# Nanobody design against a Xanthomonadaceae recombinase

Target, a recombinase from Xanthomonadaceae: MGGSMRRGRSTGKASVAQQARMDAITDIGCIVCAALGHGFMHCQVHHLLVGGKHGQKRRGHDYTVGLCPWHHVGEPMAGLSHSACADRYGPSYAREPRRFREEIGTDDYLLDLQNTLIEQHMEKTSWRPAA

Starting nanobody, numbered sequentially along the chain: QVQLVESGGGLVQAGDSLRVSCAGSGFFSLLQNMGWFRQAPGKEREFVASITRDGSTNYADSVRGRFTISRDNAESMMYLQMNSLKPEDTAVYYCAATLVPTTSPSLPEKYAYWGQGTQVTVSS

Structure prediction before any mutation:
Amino acid sequence: MGGSMRRGRSTGKASVAQQARMDAITDIGCIVCAALGHGFMHCQVHHLLVGGKHGQKRRGHDYTVGLCPWHHVGEPMAGLSHSACADRYGPSYAREPRRFREEIGTDDYLLDLQNTLIEQHMEKTSWRPAA
Amino acid sequence: QVQLVESGGGLVQAGDSLRVSCAGSGFFSLLQNMGWFRQAPGKEREFVASITRDGSTNYADSVRGRFTISRDNAESMMYLQMNSLKPEDTAVYYCAATLVPTTSPSLPEKYAYWGQGTQVTVSS
Repeated sequence: MGGSMRRGRSTGKASVAQQARMDAITDIGCIVCAALGHGFMHCQVHHLLVGGKHGQKRRGHDYTVGLCPWHHVGEPMAGLSHSACADRYGPSYAREPRRFREEIGTDDYLLDLQNTLIEQHMEKTSWRPAA
Repeated sequence: QVQLVESGGGLVQAGDSLRVSCAGSGFFSLLQNMGWFRQAPGKEREFVASITRDGSTNYADSVRGRFTISRDNAESMMYLQMNSLKPEDTAVYYCAATLVPTTSPSLPEKYAYWGQGTQVTVSS
């Protein structure tokens, strides 16, 4: 893969911080469904390959966001047809990347949104750990 | 998920000015569009003004030149400065926001998050 370097990802072990991020992404679900007001939707972890553009600025940190099957790859969900999903959930990242960028957000925006939701999630779970 | 709280409403006389405020959550700067809507008794909710994340504004014709929308991402605040108020401006004013961009910012269905509203009353 051009522009991809062997760094920032463990083959055998995840750091405590990396595991906490992955757990939070899974608990939060699709950030686009959340942003559109559709509530929780199970997500797949999508790796933003911004390292070629942002790797030096971010020092090679892996950038991950949670996207549901529709928003990620355009796989229909909830028993809906492709057209019904497009009407209800908007464009998919993989199938309509220009529309996605225009109607939902850029990669940088998605990462900012994910990180903000993770911060909120961590605050909520820390506030009531026994409950 | 997004919490919006309006403040600054009150009773004023025609010709007066008033500023209403909308305080947002800690990810306020990620809100792609924000707006003010208003609803007078017996009327439908109507668009007043909107502002994008990068500062582009839009106004209903009835308020253009009198009202100014502004947004302070660092302080997590949006404002509506209302000058030359008229009795027909009397309404509950609502702050609205969305995390996605829209080309139709005057449509209430484009906004996922709403405040509880603040009453503005303009006496003649």

All structures and binding effects here are computed rather than measured, and may be mistaken.

## The edges of the interface

The first candidate changes binder Asn58 to Lys in CDR2 and Ala112 to Val in CDR3. The starting nanobody cannot be placed reliably on the target, so the old residues' contacts are unknown. Compared with the start, predicted binding is better, and both changes are kept. Val112 rests against target Leu36 and Gly37, while Lys58 makes no lasting contact. The added hydrophobic surface may help, but neither change is tested alone.

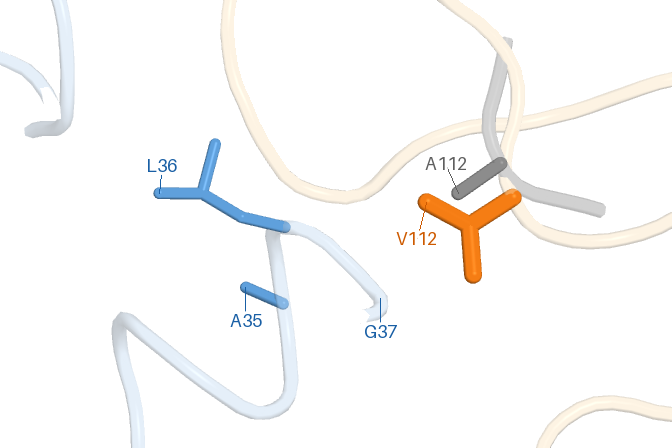
Binder Ala112 to Val, with the old side chain in gray, the new one in orange, and target Ala35, Leu36 and Gly37 in blue. Here and below, any dashes link polar atoms that lie close in one sampled model; the text counts only contacts that most of the models share.

Next, binder Gly26 goes to Ser in CDR1 and Thr98 to Ser in CDR3. The old residues only graze target Gln120 and Ala35, respectively. Changed this way, the binder is expected to bind more strongly, and both serines are carried forward. Ser26 brushes target Thr116, Ser98 has no regular partner, and binder Phe27 gains packing against target Leu113. The benefit may come indirectly, from how the loops settle.

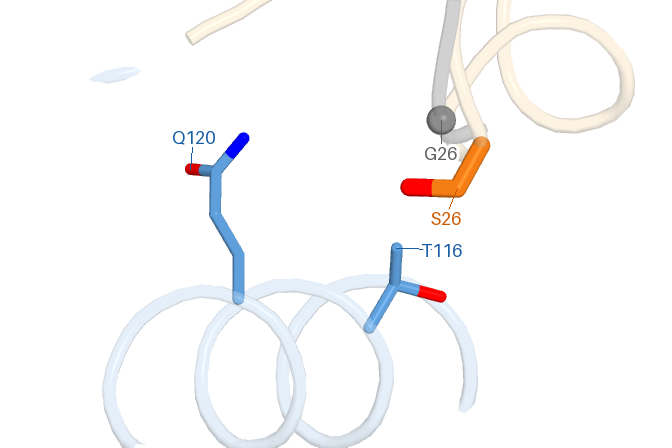
Binder Gly26 to Ser, near target Thr116 and Gln120.

## The hydrophobic contacts of CDR1 and CDR3

Binder Phe27 to His comes with Val100 to Arg. Phe27, in CDR1, lies along a target helix at Leu113, Thr116, Leu117 and Gln120, and Val100, in CDR3, sits against target Leu36 and Ile104. In the prediction, this form performs far worse than the best design so far. No reliable complex emerges, plausibly because polar and charged groups now face largely nonpolar surfaces.

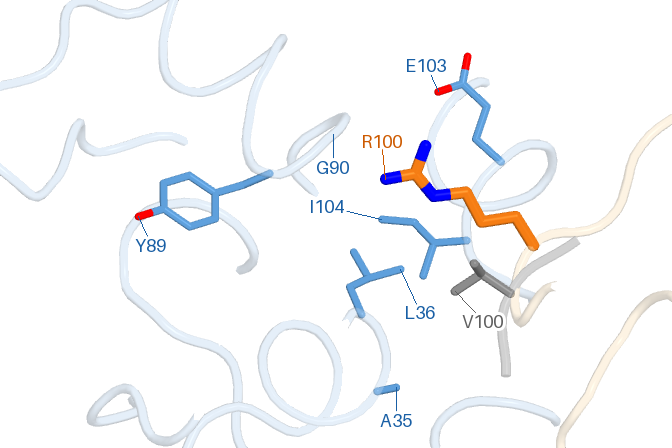
Binder Val100 to Arg, with target residues including Leu36, Glu103 and Ile104.

Binder Leu30 to Met is a single change in CDR1. Leu30 nestles among target Tyr109, Asp112, Leu113 and Thr116, and its backbone hydrogen-bonds to Tyr109. Carrying Met30, the binder forms a much weaker predicted interaction and has no dependable placement. Methionine is also hydrophobic, so the site seems to need the branched, less flexible shape of leucine.

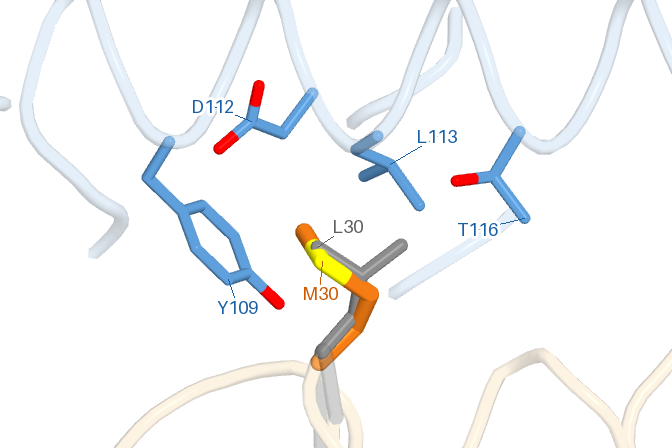
Binder Leu30 to Met, among target Tyr109, Asp112, Leu113 and Thr116.

Another candidate pairs binder Gln32 to Leu in CDR1 with Tyr113 to Phe in CDR3. Gln32 hydrogen-bonds to the backbone of target Ile104 and leans on target Tyr109, while binder Tyr113 just reaches target Ala34. Relative to the best design so far, the pair is predicted to bind far worse. Its position on the target is uncertain. Leucine cannot make the glutamine's hydrogen bond, which is a likely cost, though the lost tyrosine hydroxyl may also matter.

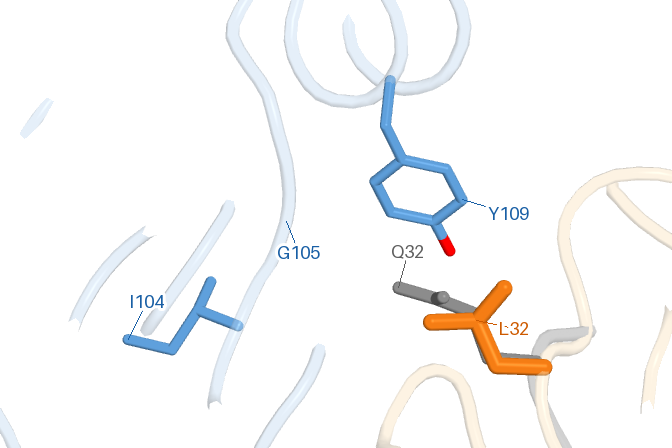
Binder Gln32 to Leu, laid onto the earlier design's pose beside target Ile104, Gly105 and Tyr109.

In CDR3, binder Pro101 goes to Tyr and Val112 to Trp. Pro101 presses against target Glu103 and Ile104, and Val112 at this stage skims target Ala35, Leu36 and Gly37. The computed effect on binding is a large reduction. No clear binding arrangement remains, and one or both aromatic rings may be too bulky for the loop to seat.

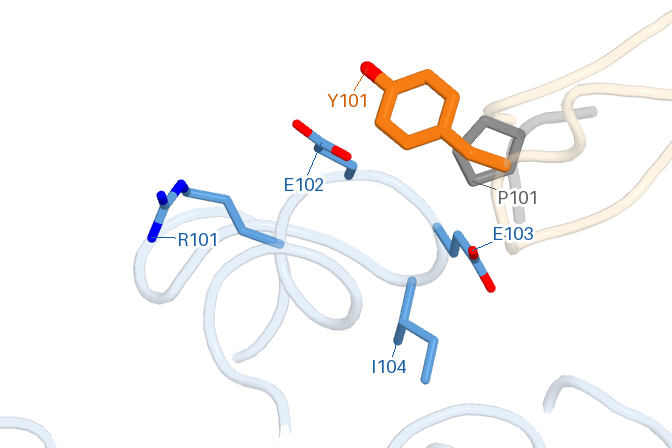
Binder Pro101 to Tyr, beside target Arg101, Glu102, Glu103 and Ile104.

Binder Leu30 to Val and Pro101 to Leu alter the residues that meet the target's Tyr109 helix and its Glu103 and Ile104, respectively. Predicted binding comes out worse than for the best design so far. Val30 keeps the partners of leucine, and Leu101 lies against target Glu102 and Glu103, with a backbone hydrogen bond to the latter. Binder Arg53 gains a salt bridge to target Asp112, but binder Phe27 leaves target Leu113. Looser CDR1 packing may outweigh the new polar contacts.

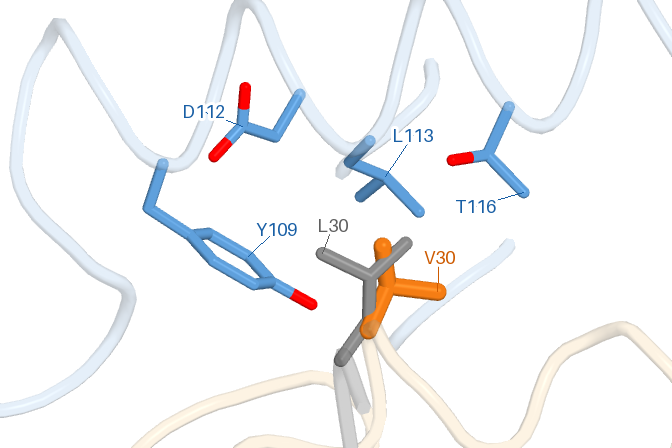
Binder Leu30 to Val, among target Tyr109, Asp112, Leu113 and Thr116.

Binder Phe27 to Val and Leu30 to Ser replace the side chains that together cover the target helix from Tyr109 to Gln120. With these changes, the binder is expected to bind much less strongly. Val27 reaches only target Thr116, and Ser30 keeps only the backbone hydrogen bond to target Tyr109. Binder Tyr113 gains a hydrogen bond to the backbone of target Ala34, apparently too little to offset the lost hydrophobic cover.

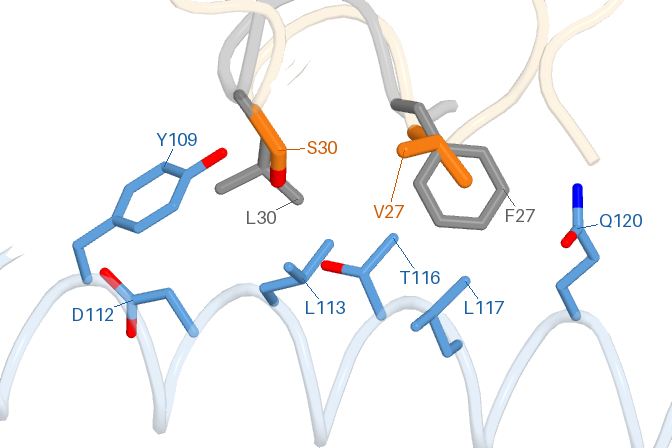
Binder Leu30 to Ser and Phe27 to Val, along target Tyr109, Asp112, Leu113, Thr116, Leu117 and Gln120.

In CDR3, binder Leu99 to Phe comes with Pro101 to Gly. Leu99 contacts target Ala35 and Leu113 and hydrogen-bonds through its backbone to target Tyr109, while Pro101 meets target Glu103 and Ile104. As modelled, this form performs far worse. Phe99 keeps the Ala35 and Tyr109 contacts, and Gly101 bonds to the Glu103 backbone, but neither Phe99 nor binder Phe27 packs against target Leu113. A poorly fitting ring or a floppier loop could be responsible.

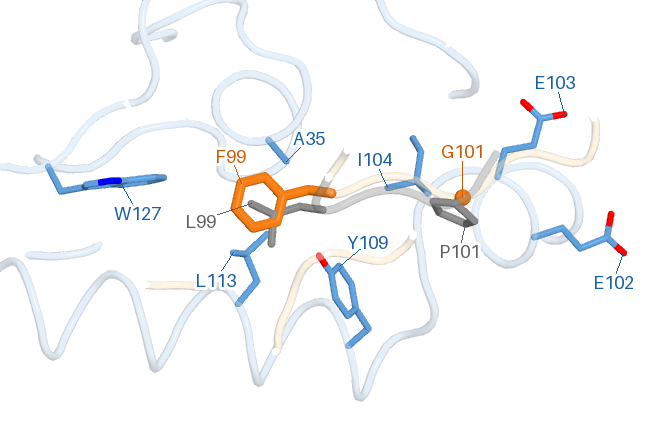
Binder Leu99 to Phe and Pro101 to Gly, with target residues including Ala35, Glu103, Ile104, Tyr109 and Leu113.

Binder Ser98 to Val changes a CDR3 residue with no persistent target contact. Carrying Val98, the binder forms a weaker predicted interaction than the best design so far. Valine has no steady partner either, so contacts do not explain the result. Both valine and the original threonine branch close to the backbone, which might suit this loop less well than serine does.

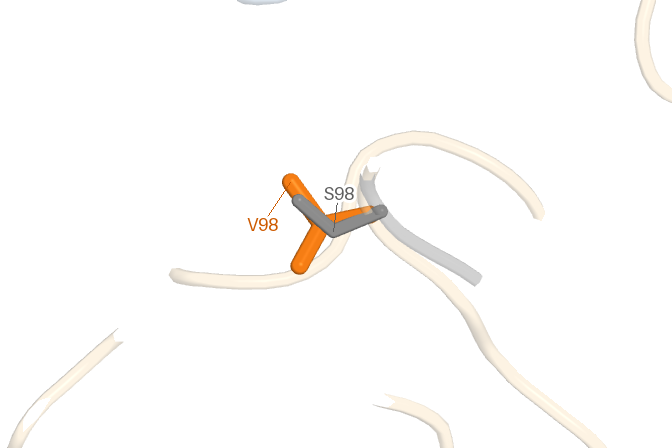
Binder Ser98 to Val, with no target residue close enough to be drawn.

Back in CDR1, binder Ser26 goes to Leu and Leu30 to Asn. Ser26 lightly touches target Thr116, and Leu30 fills the space by target Tyr109, Asp112, Leu113 and Thr116. This candidate is predicted to bind far worse. It cannot be placed with confidence. Asparagine resembles leucine in outline but is polar, which probably suits the site poorly, although Leu26 may share the blame.

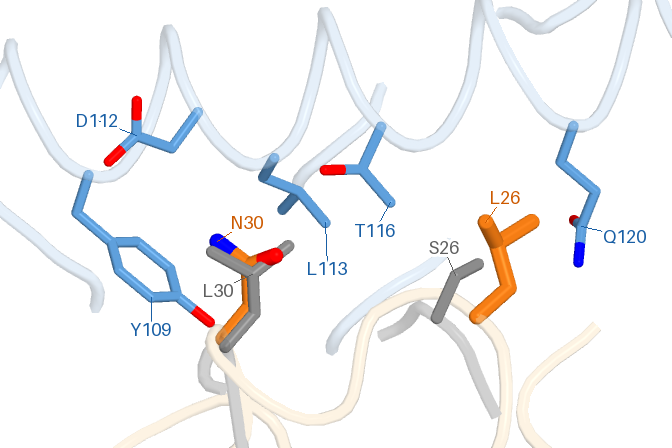
Binder Leu30 to Asn and Ser26 to Leu, laid onto the earlier design's pose by target Tyr109, Asp112, Leu113, Thr116 and Gln120.

Binder Phe27 to Arg replaces the ring that lies over target Leu113, Thr116, Leu117 and Gln120. Judged against the best design so far, the predicted effect is a large reduction in binding. No trustworthy arrangement is found. Because this change stands alone, it shows that position 27 matters in its own right, probably because a charged, flexible side chain covers the target's leucines poorly.

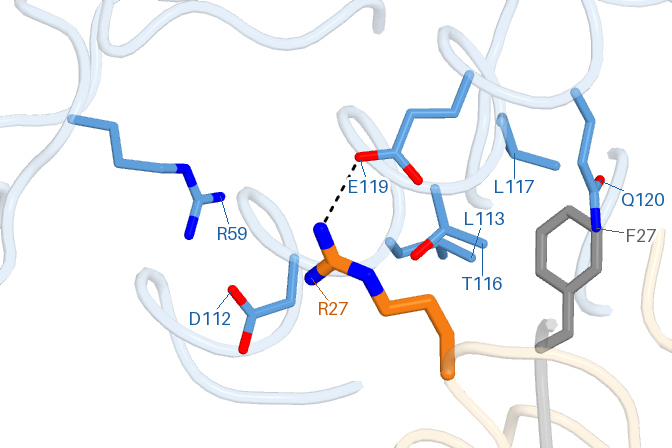
Binder Phe27 to Arg, with target residues including Leu113, Thr116, Leu117 and Gln120.

Binder Phe27 to Leu and Leu30 to Gly again alter the pair spanning target Tyr109 to Gln120. Computed binding is far worse, and the nanobody has no well-defined position. Leucine keeps position 27 hydrophobic but is smaller than phenylalanine, and glycine removes the side chain at 30 entirely. Either could loosen the hold on the helix.

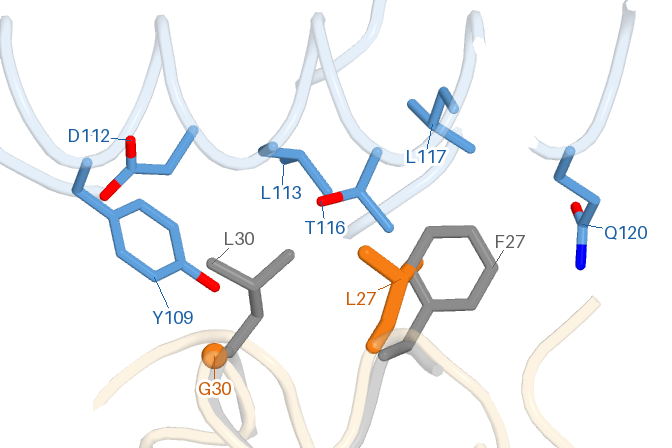
Binder Phe27 to Leu and Leu30 to Gly, laid onto the earlier design's pose along target Tyr109, Asp112, Leu113, Thr116, Leu117 and Gln120.

## Around target Glu102, Glu103 and Asp112

Binder Pro101 to Ala replaces the CDR3 ring that rests on target Glu103 and Ile104. With this change, the binder is expected to bind much more strongly, and it becomes the best design so far. Ala101 still touches Glu103 and now makes a backbone-to-backbone hydrogen bond with Ile104. Binder Thr102 gains hydrogen bonds to the backbone of target Glu102 and to target Glu103, and binder Arg53 forms a salt bridge with target Asp112. Binder Phe27 and Leu99 both give up target Leu113, so that packing is not indispensable.

Proline restricts the backbone and has no amide hydrogen to donate. Alanine probably frees the loop to pair with the target backbone, without the bulk of leucine or tyrosine or the looseness of glycine, though those were tried only alongside other changes.

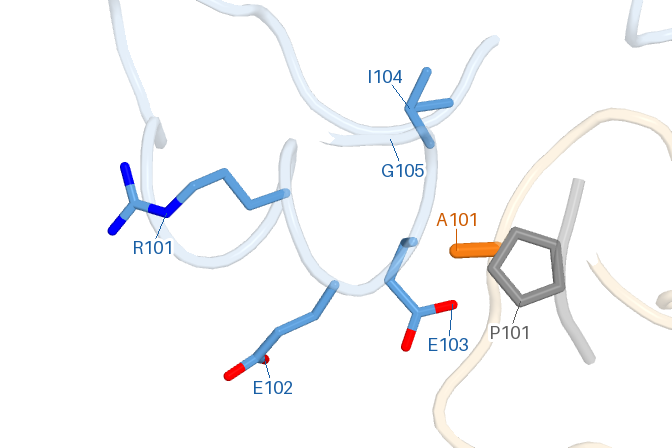
Binder Pro101 to Ala, beside target Arg101, Glu102, Glu103, Ile104 and Gly105.

Binder Arg53 to Ala in CDR2 comes with Thr103 to Arg in CDR3. Arg53 lies against target Tyr109 and pairs with target Asp112, while Thr103 touches target Glu102 and Glu103 and hydrogen-bonds to the latter. In the prediction, this form performs far worse than the Ala101 design. Ala53 has no stable contact. Arg103 makes a salt bridge with target Glu102, but binder Thr102 loses its hydrogen bonds and binder Lys110 its salt bridge to target Glu103. The new charge pair seems a poor trade for that network.

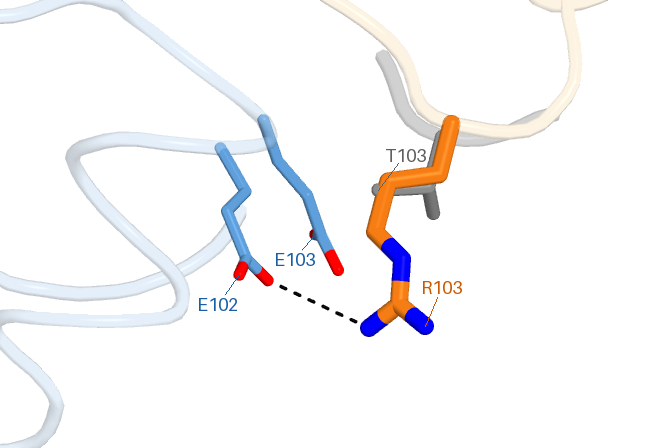
Binder Thr103 to Arg, beside target Glu102 and Glu103.

Binder Ala101 to Gln lengthens the residue that touches target Glu103 and bonds to the backbone of target Ile104. Carrying Gln101, the binder forms a weaker modelled interaction. Glutamine keeps those contacts and adds packing against Ile104, but binder Thr102 loses its hydrogen bonds and binder Thr103 its backbone bond to target Glu103. The longer side chain probably nudges its neighbors out of position.

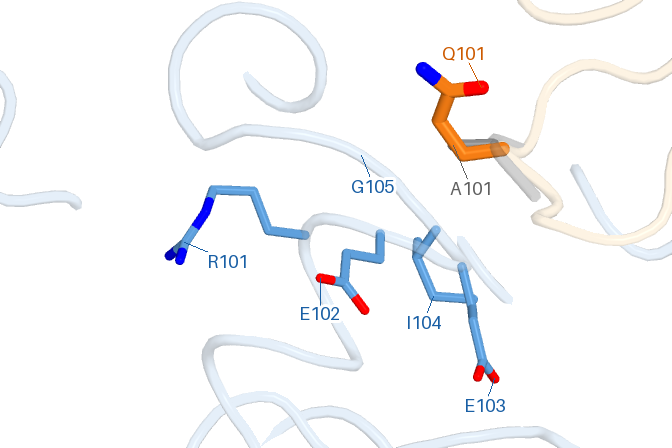
Binder Ala101 to Gln, beside target Arg101, Glu102, Glu103, Ile104 and Gly105.

Binder Arg53 to Leu, on its own, replaces the CDR2 partner of target Tyr109 and Asp112. Relative to the best design so far, it is predicted to bind worse. Leu53 finds no lasting contact. Binder Leu99 regains target Leu113, but the hydrogen bonds from binder Thr102 and the Thr103 backbone disappear. This suggests that the arginine's salt bridge also helps hold CDR3 against the target.

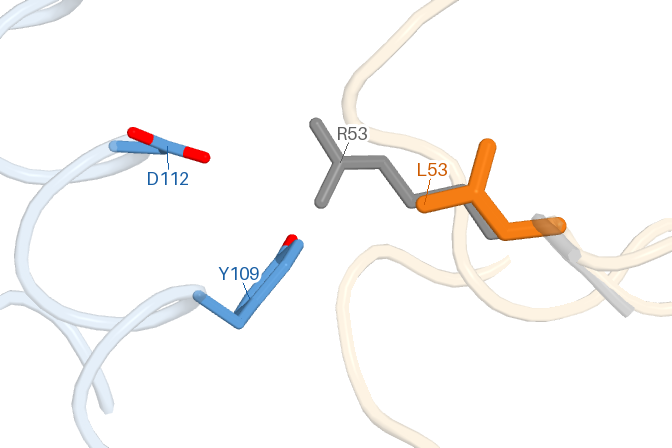
Binder Arg53 to Leu, near target Tyr109 and Asp112.

Binder Arg53 to Ile is combined with Tyr113 to Met. Arg53 engages target Tyr109 and Asp112, and binder Tyr113 grazes target Ala34 and Ala35. The computed effect on binding is a large reduction. Neither new residue holds on to the target, and the same CDR3 hydrogen bonds vanish as with Leu53. The missing salt bridge probably contributes, but the larger drop could come from either isoleucine or methionine.

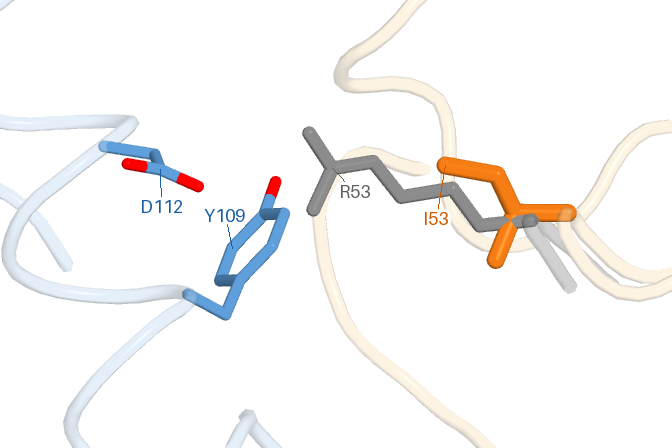
Binder Arg53 to Ile, near target Tyr109 and Asp112.

## The whole interface

The best design overall is the Ala101 candidate, which carries Gly26 to Ser, Asn58 to Lys, Thr98 to Ser, Pro101 to Ala and Ala112 to Val. It is predicted to bind far better than the start, with a confidently modelled interface.

Final sequence: QVQLVESGGGLVQAGDSLRVSCAGSSFFSLLQNMGWFRQAPGKEREFVASITRDGSTKYADSVRGRFTISRDNAESMMYLQMNSLKPEDTAVYYCAASLVATTSPSLPEKYVYWGQGTQVTVSS

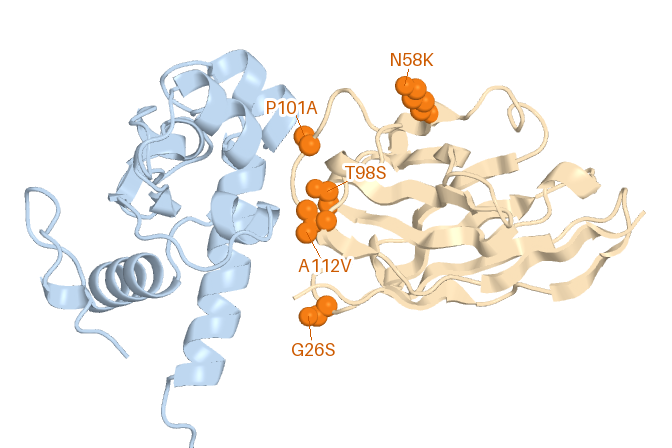
The final complex, with the target in pale blue, the binder in pale orange and the side chains that differ from the start as orange spheres.

The predictions favor a binder that combines closely fitted hydrophobic side chains with a polar network. In CDR1, that means aromatic Phe27 and branched Leu30 against the target helix from Tyr109 to Gln120, with the Gln32 amide bonding to the backbone of target Ile104. In CDR3, medium-sized aliphatic Leu99, Val100 and Val112 cover target Ala35, Leu36 and Ile104.

On the acidic side, the predictions favor positively charged binder Arg53 opposite target Asp112, and a small alanine at binder position 101. With these in place, binder Thr102 and Thr103 hydrogen-bond to the target's Glu102 and Glu103 stretch, and binder Lys110 pairs with target Glu103. Serine is preferred to valine at binder position 98, even without direct contact.

The binder changes to avoid are charge at 27, substitutes for leucine at 30 (even methionine), uncharged residues at 53, and proline or a long side chain at 101. Smaller residues at 27, leucine at 32, glycine at 101, arginine at 100 or 103, and aromatic rings at 99 or 112 also look unfavorable, though that evidence comes only from paired changes.